User: The target is a WYL domain-containing protein from Halalkalibacter.

Target sequence: MEQLLKNSIKEKRMLEMIYQAADGSLSQRIVRIKTFNELHVVAYCYERKGFRMFRLDRILSVQYVRGNREKQVY

Starting antibody Fv, numbered sequentially along each chain: VH: EVQLVESGGGLVQPGGSLRLSCAASGYTISNFFTHWVRQAPGKGLEWVGYNLHQIGKTNYNEKFKGRFTISSDKSKNTAYLQMNSLRAEDTAVYYCSRIYEDNEFDYWGQGTLVTVSS VL: DIQMTQSPSSLSASVGDRVTITCRASQAISSYLAWYQQKPGKAPKLLIYSASSLQTGVPSRFSGSGSGTDFTLTISSLQPEDFATYYCQEGYGYPRTFGQGTKVEIK

Structure prediction before any mutation:
């Protein structure tokens, strides 16, 4: 996970994140990572149209957004 | 133990200024949002604004834009609310609180009273 | 801005009663809704987050439900210590907005 986060910042690419909320519910988020540390990620969340903090231990998975949207737009 | 302690409230004349402090302990403010919420006597809760310290982002209720400024000092683990051009309707208890991720104000300070009166 | 409308504004109930307070959002907010209890002279205390999740240390007689625009706080058996004002608050966007409050009085 850590290497993908670093690469996404460097490459300025969106990630698809599966995140577990405090109540145990799961959600899919489209995010652009700004920075992270050993505890959390600060990212722009496209659903909420704002910056959010995501706990690293609640991120179940991350991957590049499917398709070529970043390549097509930029 | 997580604690937030507001200070700096008091009596001030209309048009005056006041700076409130929110001293945090038991956690590092740069890992959270710090929010300010106020409550006029006998009234409900009103959101003032926040600081997302890690990236230097602030956001304000439009009602207070231009009069109130939110800031922080990492070395003191403290957030500030600078209030200028105070009016009688700004009389309220001012709380600071934190949010991590799940949009919850899980810890609040005790509040500090600001009274704006001639 | 999202407007949060609570109902009722106040109520009186006896110890042991089931109490229901509702909150309606002016637009859909998914489950980004919290409930707070505030006793006189005290800061608000978080009861419920994410519409239905009970905060640690909150008695199980409190429960929340709803999603979208309509939300409910229920106290299954009112206790003397539940005399307070209750607020809902949307956590969906900015500005953050609160309901106007519901004052619960014990008869």
């Amino acid at each position: 996970m850590e290497q993908l986060l670093k690469n996404s910042i460097k490459e300025k690419r969106m990630l698809e994140m599966i995140y577990q909320a405090a109540d145990g519910s799961l959600s899919q988020r489209i995010v652009r990572i700004k920075t992270f540390n050993e505890l959390h990620v600060v990212a722009y969340c496209y659903e909420r149209k704002g910056f959010r903090m995501f706990r690293l231990d609640r991120i179940l998975s991350v991957q590049y957004v499917r398709g070529n949207r970043e390549k097509q737009v930029y | 133990e997580v604690q937030l302690v507001e200070s700096g409230g008091g009596l001030v004349q209309p048009g005056g200024s006041l700076r409130l402090s929110c001293a945090a302990s038991g956690y590092t403010i740069s890992n959270f949002f710090t929010h300010w919420v106020r409550q006029a006597p006998g009234k409900g809760l009103e959101w003032v604004g926040y600081n997302l310290h890690q990236i230097g982002k602030t956001n304000y209720n439009e009602k207070f834009k231009g009069r109130f400024t939110i800031s922080s000092d990492k070395s003191k683990n403290t957030a500030y609310l600078q209030m200028n051009s105070l009016r009688a309707e700004d009389t309220a208890v001012y709380y600071c609180s934190r949010i991590y991720e799940d949009n919850e104000f899980d810890y609040w300070g005790q509040g500090t009273l600001v009274t704006v009166s001639s | 801005d999202i407007q949060m409308t609570q109902s009722p504004s106040s109520l009186s109930a006896s110890v042991g009663d089931r109490v229901t307070i509702t909150c309606r959002a002016s637009q859909a907010i998914s489950s980004y809704l919290a409930w707070y209890q505030q006793k006189p002279g005290k800061a608000p205390k978080l009861l419920i987050y994410s519409a239905s999740s009970l905060q640690t240390g909150v008695p199980s007689r409190f429960s929340g439900s709803g999603s979208g625009t309509d939300f409910t706080l229920t106290i299954s058996s009112l206790q003397p210590e539940d005399f307070a004002t209750y607020y809902c608050q949307e956590g969906y966007g900015y500005p953050r907005t609160f309901g106007q409050g519901t004052k619960v009085e014990i008869k």

Model: Every structure and outcome here is a computed prediction, with no lab measurement behind it.

User: Is the heavy-chain N103V candidate predicted to bind better, worse or the same?

Model: About the same, so the starting design stays. N103, in CDR-H3, has no steady target contact, and the candidate's placement is too uncertain to show what valine does.

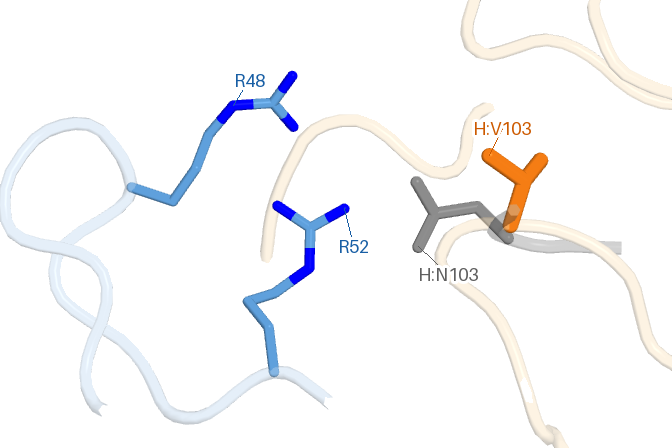
Heavy-chain N103V near target R48 and R52, with the old side chain gray, the new orange and the target blue. Here and below, any dashes link polar atoms that lie close in one sampled model; the discussion ignores those that don't recur across predictions.

User: Is predicted binding lower or higher after heavy-chain L52F and E101D?

Model: Lower, so both are dropped. L52, in CDR-H2, rests against target F51 and M53, and E101, in CDR-H3, against target Y19. Phenylalanine may crowd its site or aspartate fall short, but no reliable structure emerges to tell.

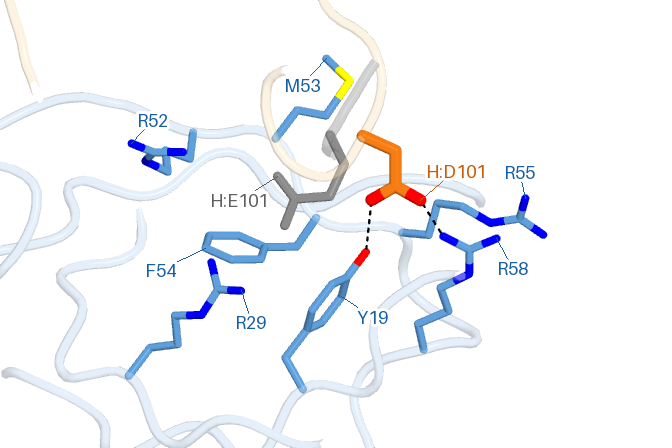
Heavy-chain E101D with target Y19, M53 and R55.

User: Do heavy-chain F33W and light-chain Y92L enhance predicted binding?

Model: No, they diminish it, and neither is kept. F33, in CDR-H1, grazes target F51, while Y92, in CDR-L3, makes a backbone hydrogen bond with target R48. The new arrangement is uncertain, and either change could be responsible.

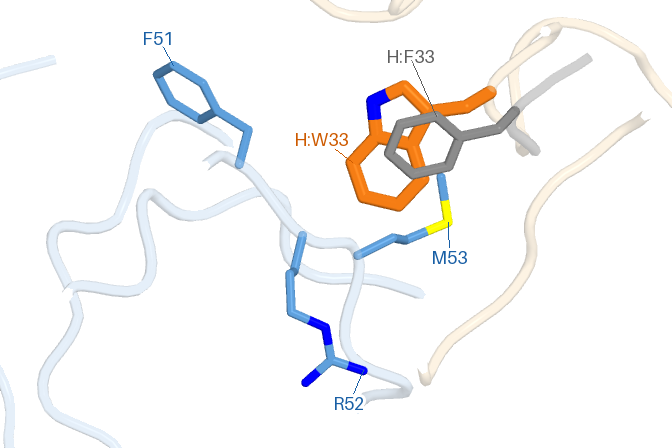
Heavy-chain F33W with target F51, R52 and M53.

User: Would heavy-chain N31T leave the binder binding any differently?

Model: Yes, more weakly in the prediction, so N31 stays. This CDR-H1 residue leans on target H40. Threonine's branching may fit poorly there, though the candidate settles into no dependable position.

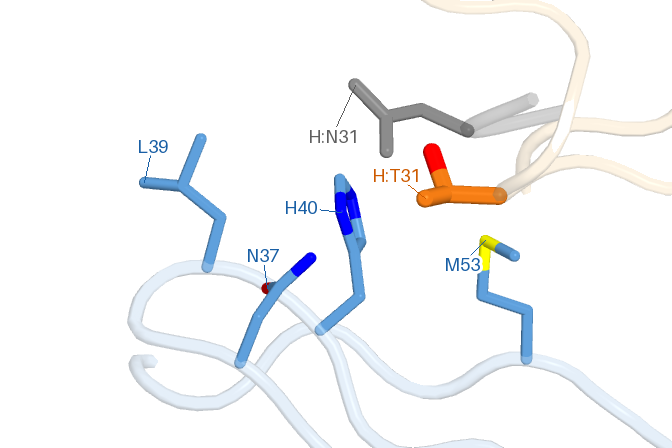
Heavy-chain N31T near target H40 and M53.

User: With heavy-chain F33I and D102W, would the modelled hold be firmer?

Model: No, less firm, and both are discarded. F33 only brushes target F51, and D102, in CDR-H3, has no consistent partner. Losing an acid near the target's arginines might hurt, but the new contacts cannot be established.

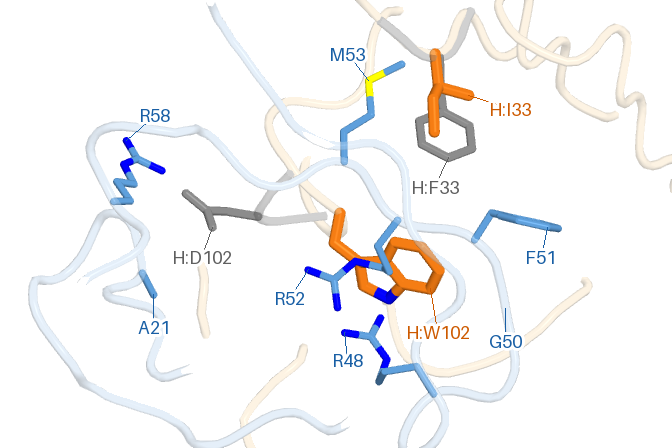
Heavy-chain D102W and F33I laid onto the earlier design's pose, near target R48, F51 and M53.

User: True or false: heavy-chain L52I would cost some predicted binding.

Model: False; it gains binding and becomes the best design so far. Leucine touches target F51 and M53, isoleucine only F51. Heavy-chain Y50 now hydrogen-bonds to the target F51 backbone, while heavy-chain F33 and Y100 reach target V42 and H40, respectively. Heavy-chain Q54 loses its hydrogen bond to H40, and I55 its contact with V42. The branched side chain may help by letting its neighbours settle differently.

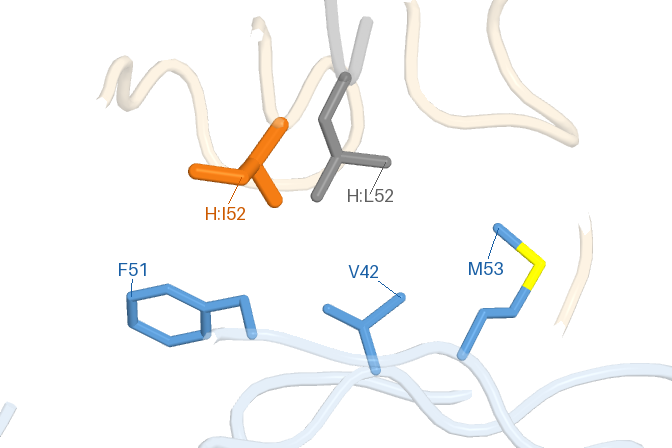
Heavy-chain L52I with target V42, F51 and M53.

User: Is light-chain Y32F predicted to be better, worse or the same as the best design so far?

Model: Worse, so tyrosine stays. Y32, in CDR-L1, lies against target R48 and hydrogen-bonds to it and to target R29. Phenylalanine lacks the hydroxyl, which probably explains the loss, although the candidate's structure is unreliable.

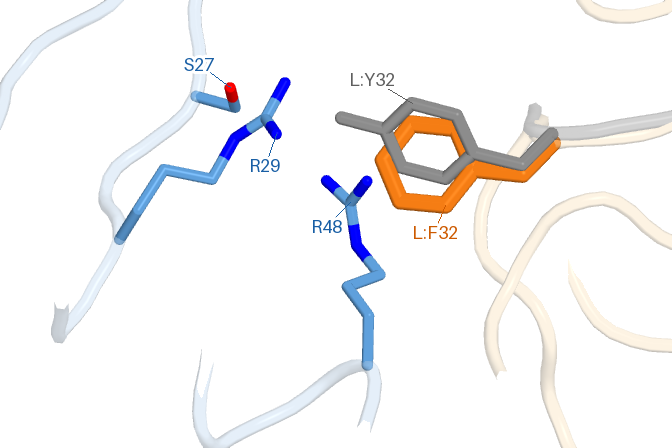
Light-chain Y32F laid onto the earlier design's pose, with target S27, R29 and R48.

User: Is computed binding lower or higher after heavy-chain K57E and light-chain Y94D?

Model: Higher, and both are carried forward. In CDR-H2, K57 sits near the similarly charged target K34; glutamate removes that repulsion and still touches target F51. In CDR-L3, Y94 contacts target G50, whereas aspartate also reaches K49, forms a salt bridge with R52 and bonds backbone to backbone with R48. Both acids plausibly suit this positive surface, even though heavy-chain D102 loses its salt bridge to target R48.

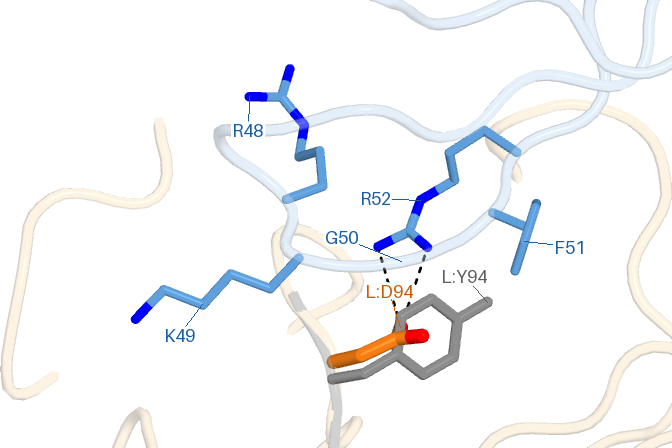
Light-chain Y94D with target R48, K49, G50 and R52.

User: Is predicted binding enhanced by heavy-chain F33V and light-chain G93T?

Model: No, it is essentially unaltered, and neither is adopted. F33 by now touches target V42, F51, R52 and M53; valine retains only M53. In CDR-L3, threonine presses on target R48, which glycine merely skims. Losses and gains may cancel.

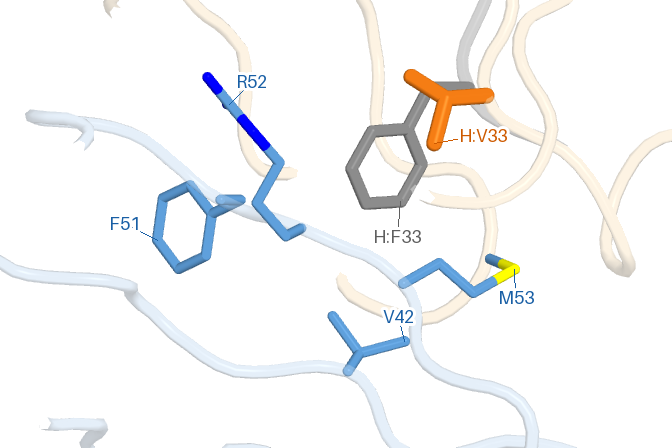
Heavy-chain F33V with target V42, F51, R52 and M53.

User: Would heavy-chain E101V and light-chain D94Y make any difference to binding?

Model: Yes, it is predicted to weaken, so both are dropped. Valine trades E101's hydrogen bond to target Y19 and salt bridge to R58 for packing against M53 and F54, keeping contact with R55. Tyrosine preserves D94's backbone bond but loses the salt bridge to target R52. Heavy-chain E57 and D102 find new salt bridges, while D102 loses one to target R29. The removed acids may matter, but their effects cannot be separated.

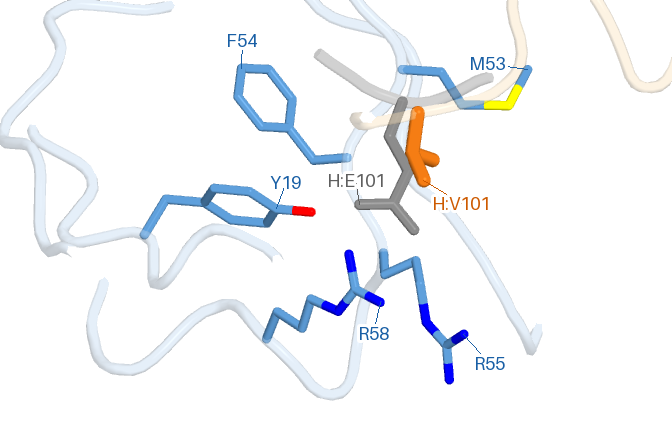
Heavy-chain E101V with target Y19, M53, F54, R55 and R58.

User: With light-chain G93Q, would the modelled grip be firmer?

Model: Yes, firmer, making this the best design so far. Glycine scarcely meets target R48 and R52. Glutamine lies along target R48 and K49 and hydrogen-bonds to the E47 backbone. Its length and polar tip probably provide a reach that the earlier threonine lacks.

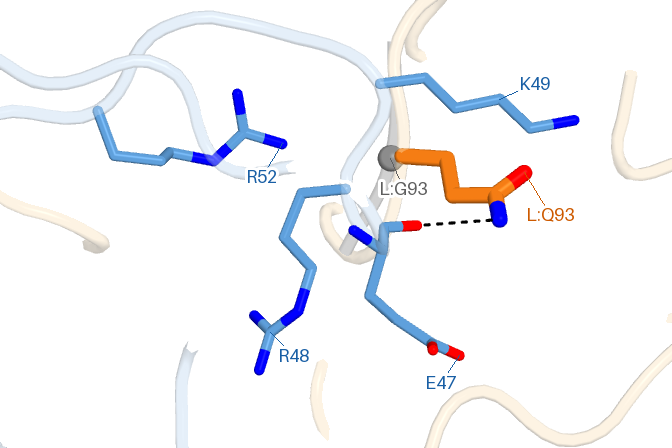
Light-chain G93Q with target E47, R48, K49 and R52.

User: True or false: heavy-chain I52V and E101L would cost some predicted binding.

Model: False; binding improves, and both are kept. V52 holds on to target F51 but releases V42, which heavy-chain Q54 picks up. L101 gives up glutamate's bonds to target Y19 and R58 and nestles against M53, F54 and R55, plausibly a good setting for a hydrophobic side chain. Valine makes those same contacts in the weaker candidate that also loses light-chain D94, so leucine alone cannot be credited.

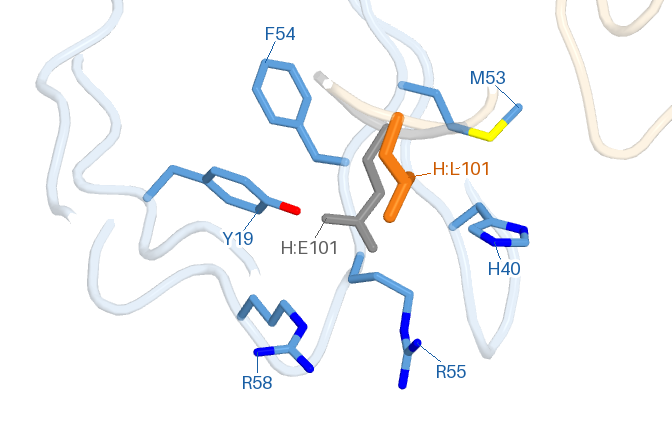
Heavy-chain E101L with target M53, F54, R55 and R58.

User: Is heavy-chain F32Y expected to bind better, worse or the same?

Model: The same, so F32 stays. Either ring at this CDR-H1 position only grazes target M53, and the added hydroxyl finds no target partner.

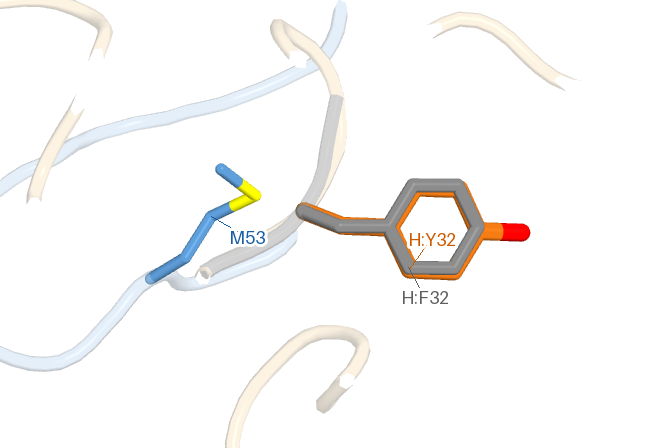
Heavy-chain F32Y with target M53.

User: Is predicted binding lower or higher after heavy-chain N31S?

Model: Neither; it is essentially the same, and N31 stays. Asparagine now just brushes target H40 and M53, and serine only M53, so there seems little to lose. The earlier setback with threonine may reflect its branching or the different design around it.

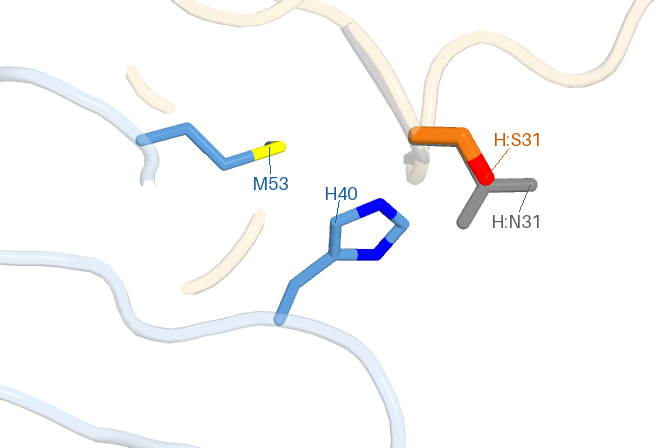
Heavy-chain N31S with target H40 and M53.

User: Do heavy-chain I55R and Y100D enhance predicted binding?

Model: No, they diminish it greatly, and both are rejected. In CDR-H2, I55 lies against target K34, T35 and F51; arginine loses F51 and brings positive charge beside K34. In CDR-H3, Y100 hydrogen-bonds to target H40 and covers H40 and M53, while aspartate makes no lasting contact. Either loss could account for the drop.

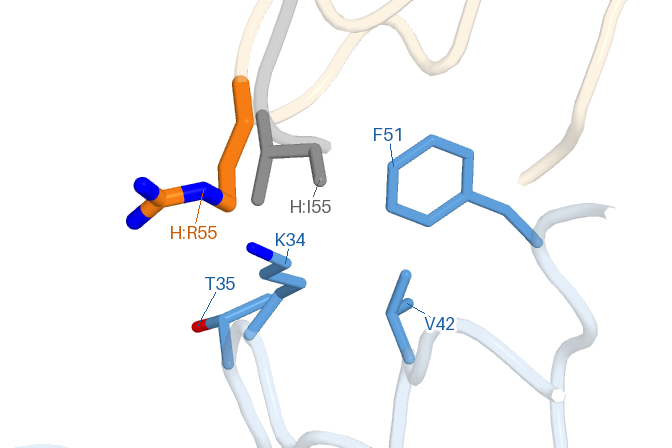
Heavy-chain I55R with target K34, T35, V42 and F51.

User: Which design is best overall?

Model: The one carrying heavy-chain L52V, K57E and E101L with light-chain G93Q and Y94D. It is predicted to bind far better than the start, with a confidently modelled interface.

Its sequence: VH: EVQLVESGGGLVQPGGSLRLSCAASGYTISNFFTHWVRQAPGKGLEWVGYNVHQIGETNYNEKFKGRFTISSDKSKNTAYLQMNSLRAEDTAVYYCSRIYLDNEFDYWGQGTLVTVSS VL: DIQMTQSPSSLSASVGDRVTITCRASQAISSYLAWYQQKPGKAPKLLIYSASSLQTGVPSRFSGSGSGTDFTLTISSLQPEDFATYYCQEGYQDPRTFGQGTKVEIK

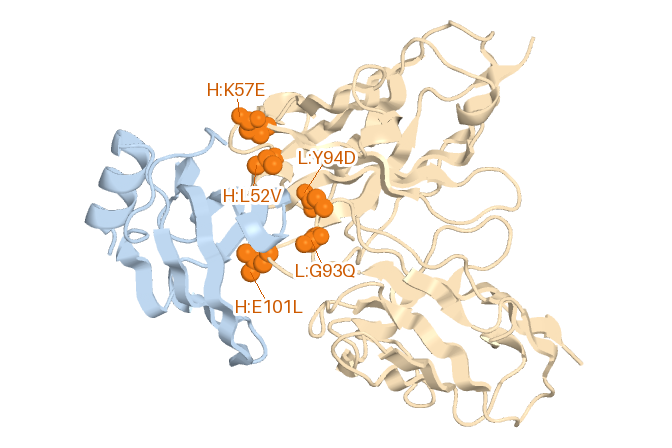
The final complex, with the target pale blue, the binder pale orange and the changed side chains as orange spheres.

User: What does this target want from a binder?

Model: The predictions favor hydrophobic cover for the strand around target F51 and M53: a compact branched residue at heavy-chain 52, supported by F33, I55 and L101. Heavy-chain Y50 bonds to that strand's backbone, and Y100 engages target H40.

Around the target's basic residues, they favor acids and hydrogen-bonding groups: light-chain Y32 for R29 and R48, a long polar Q93 for E47 through K49, and D94 for R52, with heavy-chain D102 for R29 and E57 near K34. Evidence for several of these comes only from paired changes.

They argue against removing the light-chain Y32 hydroxyl and, less certainly, against enlarging heavy-chain 33 or 52, placing positive charge near target K34, or giving up the heavy-chain Y100 ring.